Some binding sites offer one greasy pocket to fill. This one mixes its demands: proline, tyrosine and leucine side chains sit among exposed loop backbone, with acidic and basic residues close by. A binder has to cover the greasy parts, satisfy the backbone's hydrogen-bonding groups, and put each of its own charges near an opposite one.

The target is a bacterial YdhG-like domain-containing protein, and the binder is an antibody Fv with a heavy chain (HC) and a light chain (LC). Every structure and every binding effect described here was computed; none was measured.

Target sequence: MVEVNAGKWFDSVATDQQPIADRLRQLVFATVPCAVEEIKWSRPCYKVGGKLFCYLQTAKSHVTLGFQNGTSLDDPYGLLEGTGKDMRHTKIRSSAEINEVALLEQAAR

Starting antibody, heavy chain then light chain: VH: QVQLQQSDAELVKPGASVKISCKASGYTYDNQTFHWVKQKPEQGLEWIGYINLSDGKTKYNEKFKGKATLTADKSSSTAYMQLNSLTSEDSAVYFCKMIRDSYWGQGTTLTVSS VL: DIVMTQSQKFMSTSLGNRVSVTCKASQNVRNYLAWFQQKPGQSPKTLIYSATNRHSGVPDRFTGSGSGTDFTLTINNVQSEDLAEYFCQQLSRLPLTFGGGTKLEIK

This is the structural model for those sequences.
């Protein structure tokens, strides 16, 4: 049931953004094999131990990878942006140079 | 085609300050982070720090805190590095680099000489 | 700080040969490693990111391998334009650190 709902969301991503979204989805599960995927707030959300740690969101020119407690992450590449109290995000426009593994590992702990 | 154009070489006296610029052109992202790197002829490369162009946030290698100050002008896609209290140890080539697109500026040679 | 060691400061080879440049990290950096080429009088150029992925426009005779602490840049069929210095950099944790470099000479 949840897989079918997430599948529809990923199928609905614009054609030029689908490789980025698919690569990020694969990266989440490769990095955090026990992650639980749910569609919430019209976007894929990822939990471990019942805690939301990241989400995906599309835009016209990029895919956003968001982190629930992004202010606590060590960001060695300088990828994170945002002004919220806790949340941070990065915008990805190419699947070829995705370097977000360190962020995902930290966020899932 | 992204290009990073750095300011011209500088010859300065000890104790002075210098401000090196790095202007991006052909840039298509609204989120870009500029890294700064020092290279001395007999030594390798040292990471100085980065500045995120979108929100102005910085991180510094502890070795360069107090020596380097990173700023940016988002409207002109330009990052700046100011180096203070210059000594002969600061004589080097300084590069800017964009991490996500892996482009390097041409370098700015700084010579500190009395 | 993570120390990046390139034990070979100089290497000499002939056209068409295969050479390998090694890089060792003092701590596990997973695949957060890049390789750069710097030709005399030029700025560095990114060759490899994430340990194994060639940057756009890099010839496929350049390959990156390894993970964790031991990394190798292999240059197959060495060409005269490969005369350069090669550096590794870890991007696992701050401060970002570079290897000392390996200068490749072509006989």

Residues are numbered sequentially along each chain, not by an antibody scheme. The site centers on the target's loop from Asp74 to Gly82, with the strand residues Thr90 to Arg93 and the stretch from Ala96 to Glu105 around it. The starting antibody had no reliable predicted placement there. Each variant below carried one change to the current lead, which at first was this starting antibody.

The first change was HC H35M, in CDR-H1, and once it was made the binder was predicted to bind the target more loosely. It swapped a polar, ring-shaped side chain for a flexible, greasy one. Neither version gave a dependable pose, so no contacts could explain the drop. The starting antibody stayed the current lead.

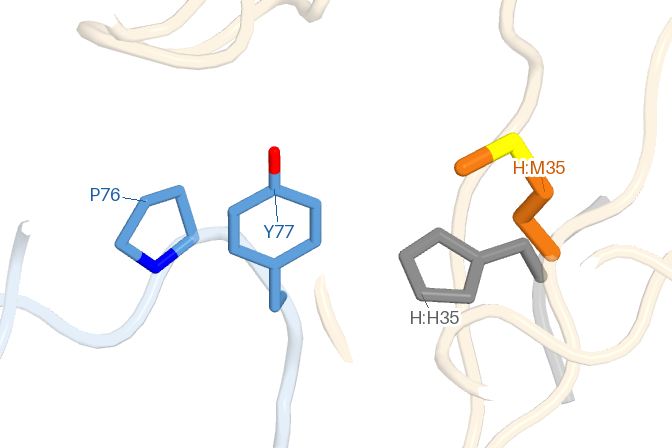
HC H35M in close-up, with the old side chain in gray, the new one in orange, and target residues Pro76 and Tyr77 in blue. Each close-up shows one of several predicted models, with close polar atoms joined by dashes; a bond that most other predictions lack is treated as absent in the text.

In the event of HC T33Q, also in CDR-H1, affinity for the target would probably decrease. Glutamine is polar like threonine but longer. The placement was again unreliable before and after, so the cause stayed open, and the variant was set aside.

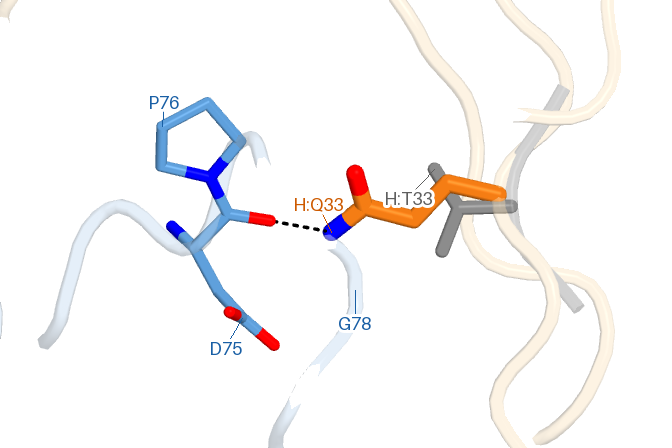
HC T33Q, with the old binder laid onto the new pose and target residues Asp75, Pro76 and Gly78 drawn.

As far as binding the target went, HC Y50L, in CDR-H2, was predicted to be detrimental. The change removed an aromatic ring and its hydroxyl, leaving a smaller, purely greasy side chain. With no trustworthy pose on either side, the contacts could not say which loss mattered. The current lead was unchanged.

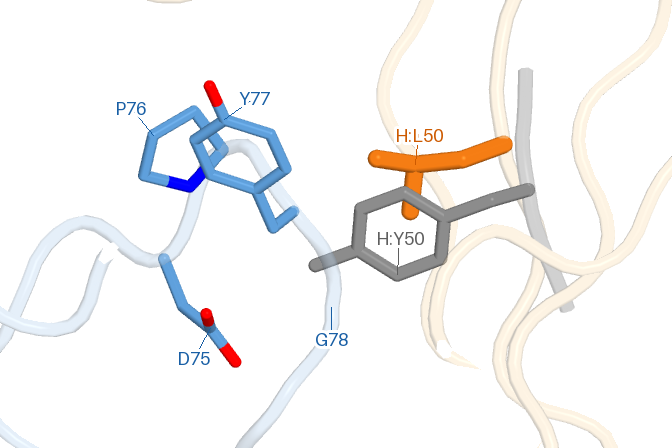
HC Y50L in close-up, with target residues Asp75, Pro76, Tyr77 and Gly78.

Next came LC Y32T, in CDR-L1; relative to the current lead, predicted binding improved. Tyr32 had no dependable contacts to compare, but LC Thr32 was placed against the target's Val101. A smaller side chain may simply have fitted better beside that helix residue. This variant became the current lead, and its pose supplied the "before" contacts for the changes that followed.

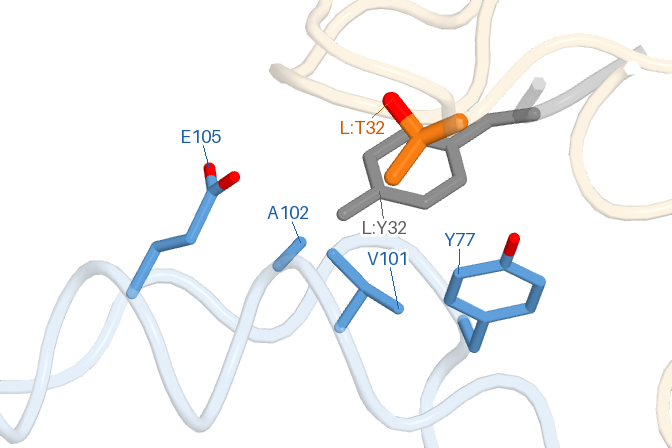
LC Y32T in close-up, with target residues Tyr77, Val101, Ala102 and Glu105.

With HC Y50P, a second change at that CDR-H2 position, the binder was predicted to bind the target much more loosely. In the current lead, HC Tyr50 hydrogen-bonded to the backbone of the target's Asp75 and lay against Tyr77 and Gly78. Proline has neither the ring nor the hydroxyl, which probably accounts for at least part of the loss. No reliable pose remained, and the change was dropped.

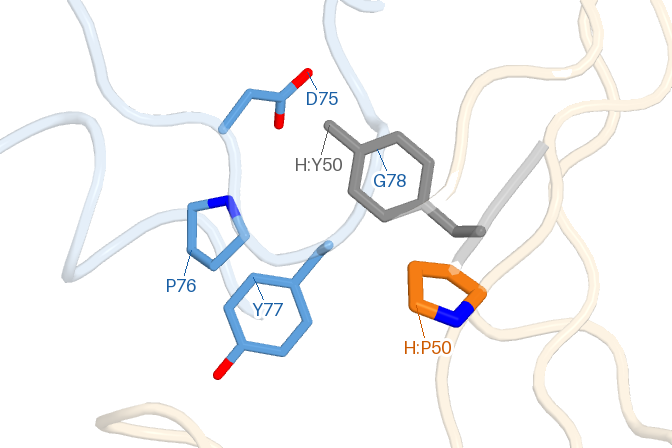
HC Y50P in close-up, with target residues Asp75, Pro76, Tyr77 and Gly78.

In the event of HC Y50I, affinity for the target would probably decrease, and by a large margin. The same tyrosine contacts were at stake: the hydrogen bond to Asp75's backbone and the packing on Tyr77 and Gly78. Isoleucine is greasy but cannot make a side-chain hydrogen bond, so greasiness alone was probably not enough here. The placement became unreliable, and the lead stood.

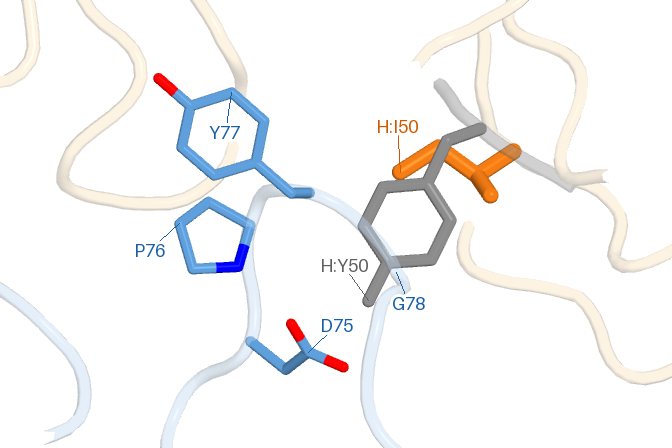
HC Y50I in close-up, with target residues Asp75, Pro76, Tyr77 and Gly78.

As far as binding the target went, LC L91I, in CDR-L3, was predicted to be neutral. Leucine and isoleucine both packed on the target's Tyr77, a likely result of their similar size and greasiness. Elsewhere, HC Asn31 lost a hydrogen bond to Leu79's backbone and HC Asn52 lost one to Gly78's, with no visible penalty. The change was not carried forward.

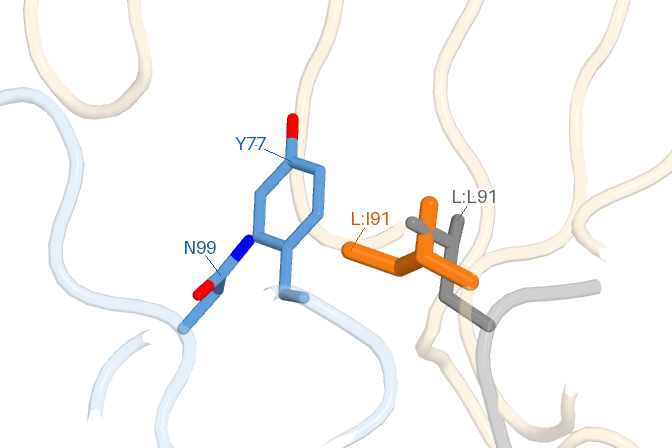
LC L91I in close-up, with target residues Tyr77 and Asn99.

For HC R100H, in CDR-H3, predicted binding deteriorated sharply relative to the current lead. HC Arg100 had packed on the target's Leu79, hydrogen-bonded to Thr90 and formed a salt bridge with Glu100. Histidine is shorter and often uncharged, so it was probably a poor stand-in beside an acid. No dependable pose survived, and arginine stayed.

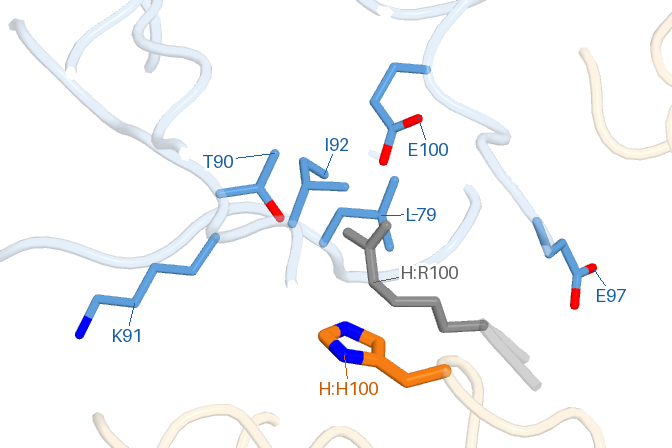
HC R100H in close-up, with target residues Leu79, Thr90, Lys91, Ile92, Glu97 and Glu100.

Once HC S102N was introduced, also in CDR-H3, the binder was predicted to bind the target about as before. HC Ser102 had hydrogen-bonded to the target's Glu97, while HC Asn102 kept no steady contact. Losing that bond without a cost suggests it contributed little by itself. The current lead was kept.

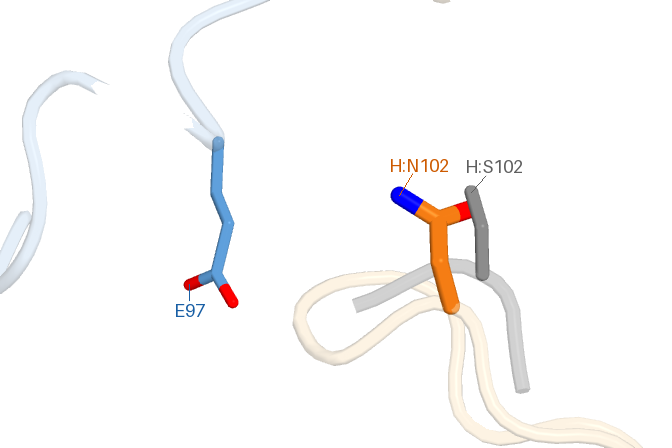
HC S102N in close-up, with target residue Glu97.

In the event of HC H35V, affinity for the target would probably decrease, again by a large margin. HC His35 had hydrogen-bonded to the backbone of the target's Tyr77 and packed on that residue. Valine's side chain cannot hydrogen-bond, and neither can that of methionine, which had also scored poorly here, so the lost polar contact is a plausible cause. The pose was no longer reliable, and histidine stayed.

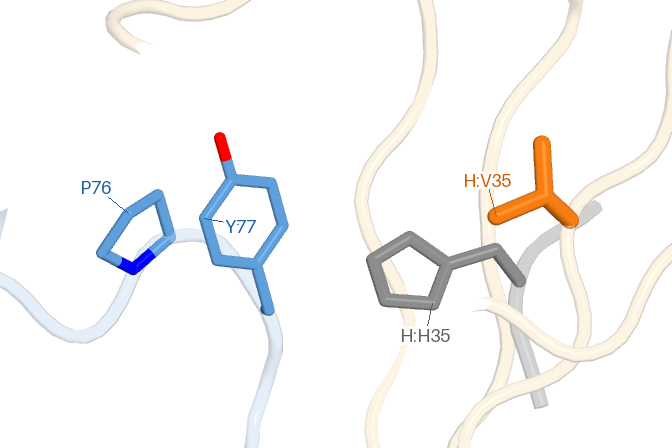
HC H35V in close-up, with target residues Pro76 and Tyr77.

As far as binding the target went, HC T33N was predicted to be detrimental. HC Thr33 had hydrogen-bonded to Gly78's backbone and packed on that glycine. Asparagine is also polar, but it is bulkier than threonine, as is the glutamine tried earlier; a tight fit could explain both results. With no trustworthy pose for the variant, that remains a guess. Threonine was retained.

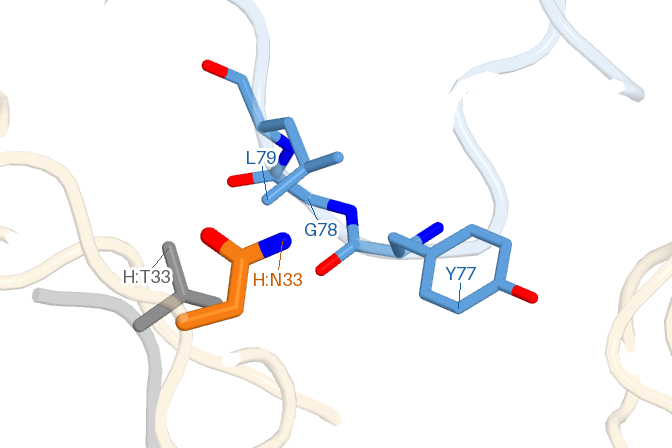
HC T33N, laid onto the earlier design's pose, with target residues Tyr77, Gly78 and Leu79.

For HC D30E, in CDR-H1, predicted binding persisted essentially unchanged relative to the current lead. HC Asp30 had formed a salt bridge with the target's Arg93. Glutamate carries the same charge on a longer side chain, yet it held no steady contact. The salt bridge therefore seemed to add little here, and the change was not adopted.

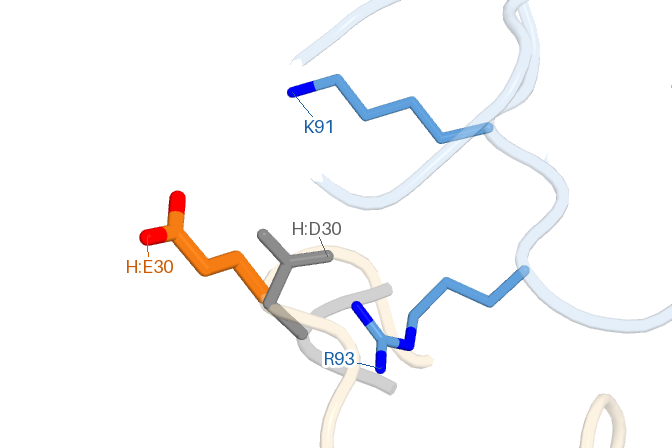
HC D30E in close-up, with target residues Lys91 and Arg93.

Once HC S102P was introduced, the binder was predicted to bind the target more loosely. The serine's hydrogen bond to Glu97 was at stake again, but asparagine had lost it at no cost, so that loss alone does not explain the drop. Proline's rigidity may have disturbed the loop. The pose was unreliable, and serine remained.

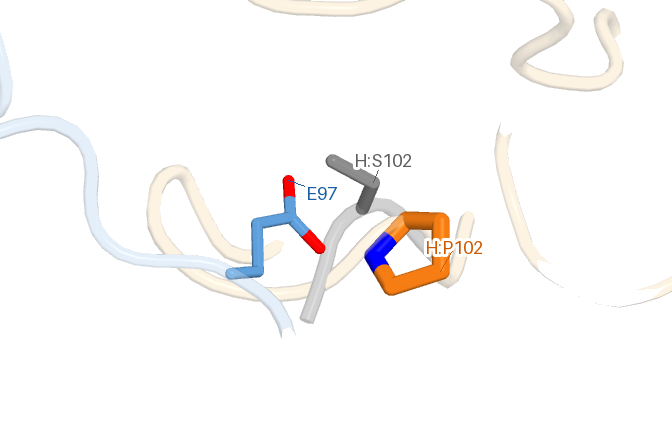
HC S102P, laid onto the earlier design's pose, with target residue Glu97.

In the event of HC R100Y, affinity for the target would probably decrease, once more by a large margin. The change put at risk the same packing on Leu79, hydrogen bond to Thr90 and salt bridge with Glu100. Tyrosine is large and can hydrogen-bond, but it has no positive charge to offer Glu100, the likeliest reason for the loss. No reliable placement was found, and the lead held.

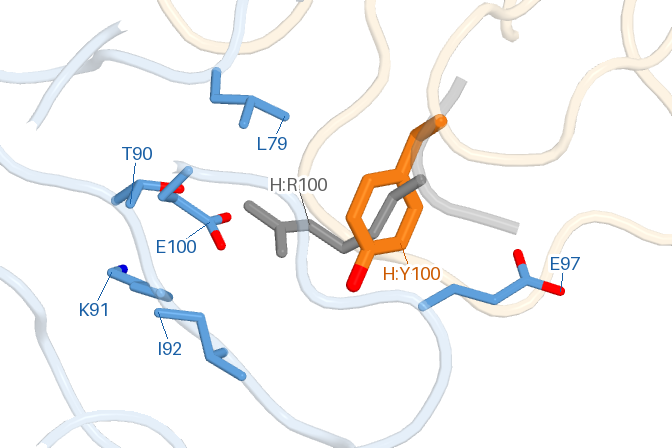
HC R100Y in close-up, with target residues Leu79, Thr90, Lys91, Ile92, Glu97 and Glu100.

As far as binding the target went, LC S92Y, in CDR-L3, was predicted to be strongly beneficial. LC Ser92 had only grazed Pro76, Ala102 and Gln106. LC Tyr92 packed on the target's Ala102 and Glu105 and hydrogen-bonded to Glu105, so a larger aromatic side chain with a hydroxyl probably used this surface better.

Other contacts shifted too. HC Asn31 traded its bond to Leu79's backbone for one to Arg93, HC Asn52 gained one to Leu80's backbone, and HC Lys59 formed a salt bridge with Asp74. LC Arg30 lost its packing on Glu105. The variant became the current lead.

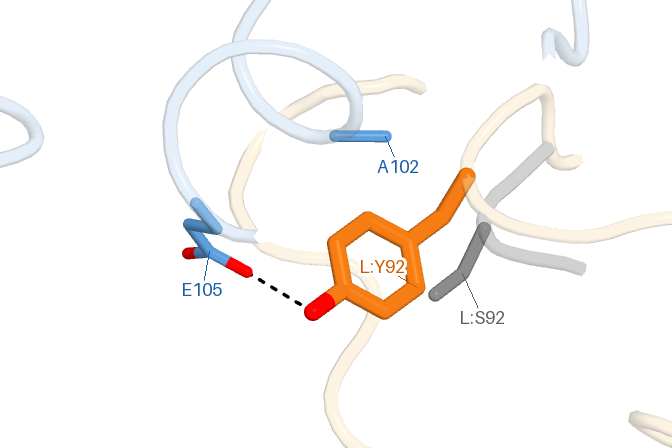
LC S92Y in close-up, with target residues Ala102 and Glu105.

For HC I99L, in CDR-H3, predicted binding deteriorated sharply relative to the current lead. HC Ile99 had packed on the target's Tyr77 and Leu79; leucine kept only Tyr77. HC Asn52 also lost its bond to Leu80's backbone, while LC Tyr49 gained packing on Ser95 and LC Leu91 a backbone hydrogen bond to Tyr77. The two side chains are equally greasy, and these modest shifts do not fully explain so large a drop. Isoleucine stayed.

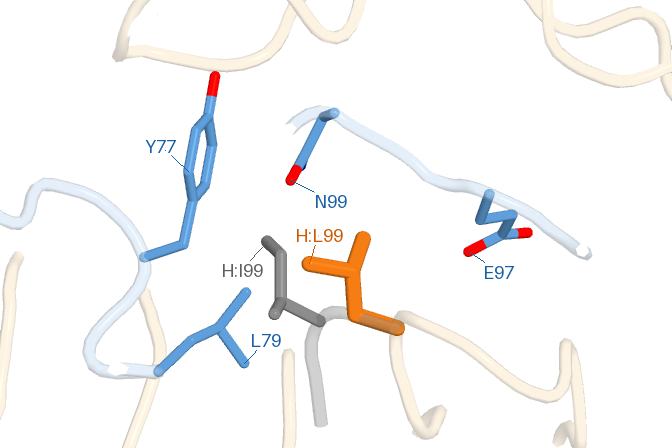
HC I99L in close-up, with target residues Tyr77, Leu79, Glu97 and Asn99.

Once HC D101P was introduced, in CDR-H3, the binder was predicted to bind the target more tightly. Both aspartate and proline made only slight contact with the target's Glu97, and the one listed gain was HC Ser54 packing on Glu81. Removing a negative charge near an acid may have helped, but the contacts do not settle it. The variant became the current lead.

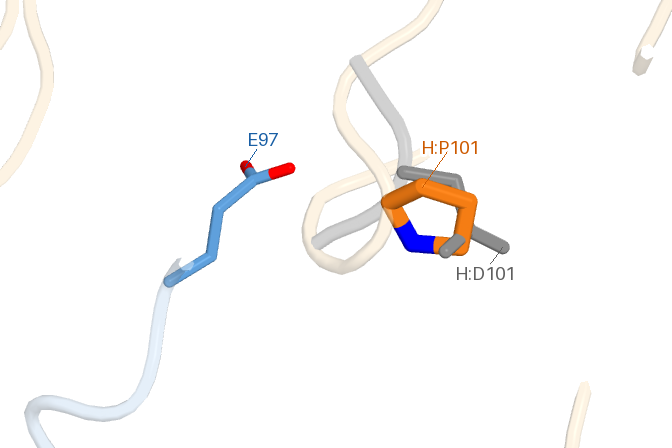
HC D101P in close-up, with target residue Glu97.

In the event of HC Y29E, in CDR-H1, affinity for the target would probably stay put. HC Tyr29 packed on the target's Arg93; glutamate kept that packing and added a salt bridge. The opposite charges suited each other, yet the extra contact brought no predicted gain. The change was not carried forward.

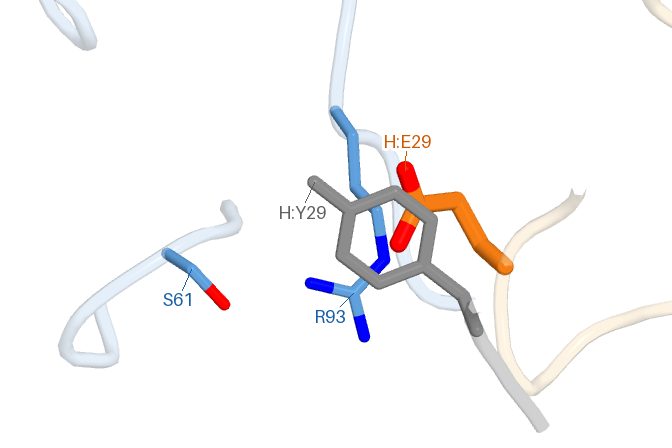
HC Y29E in close-up, with target residues Ser61 and Arg93.

That left the HC D101P variant as the overall best. It combined three changes, LC Y32T, LC S92Y and HC D101P, and was predicted to bind far better than the starting antibody, with a confident pose.

Final design, heavy chain then light chain: VH: QVQLQQSDAELVKPGASVKISCKASGYTYDNQTFHWVKQKPEQGLEWIGYINLSDGKTKYNEKFKGKATLTADKSSSTAYMQLNSLTSEDSAVYFCKMIRPSYWGQGTTLTVSS VL: DIVMTQSQKFMSTSLGNRVSVTCKASQNVRNTLAWFQQKPGQSPKTLIYSATNRHSGVPDRFTGSGSGTDFTLTINNVQSEDLAEYFCQQLYRLPLTFGGGTKLEIK

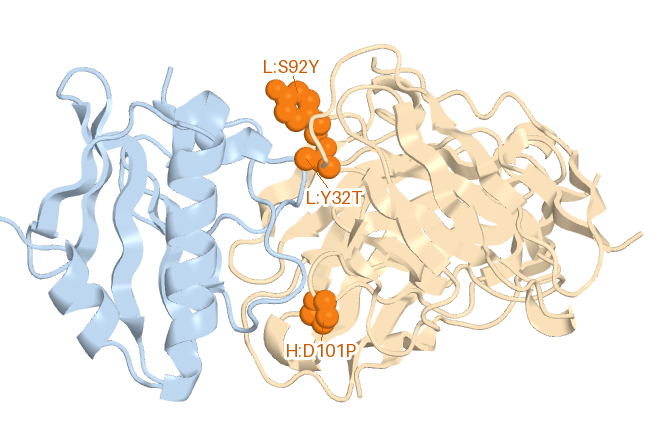
The whole final complex, with the target in pale blue, the binder in pale orange, and the side chains that differ from the start as orange spheres.

What does this target want from a binder? The predictions favor a heavy chain that grips the loop around Tyr77 and Gly78. HC 50 calls for tyrosine, which combines a ring with a hydrogen bond to Asp75's backbone; leucine, isoleucine and proline all fared worse. HC 35 favors histidine, bonded to Tyr77's backbone, over greasy methionine or valine. HC 33 favors compact, polar threonine over the bulkier asparagine and glutamine.

In CDR-H3, HC 100 needs arginine, whose positive charge meets Glu100 while its side chain reaches Leu79 and Thr90. Histidine and tyrosine were both poor substitutes. HC 99 favors isoleucine over leucine, for reasons the contacts only partly show. Proline helped at HC 101 but hurt at HC 102, so its value depends strongly on position.

On the light chain, the predictions favor a large aromatic residue at LC 92, where tyrosine reaches Ala102 and Glu105, and small threonine rather than tyrosine at LC 32. Threonine's packing on Val101 is not among the final design's main contacts, so the reason for that gain is less certain.

Some positions looked forgiving. HC 29 accepted glutamate, HC 30 accepted glutamate, HC 102 accepted asparagine, and LC 91 accepted isoleucine, all with little predicted effect. An added or lost salt bridge with Arg93 changed little, so a new charge pair there is no guarantee of tighter binding. Other contacts in the final model, such as HC Lys59 with Asp74 and LC Arg30 with Glu105, pair opposite charges sensibly but were never tested by a change.

The things to avoid are greasy replacements where a side chain bonds to the loop's backbone, extra bulk at HC 33, and loss of the positive charge at HC 100.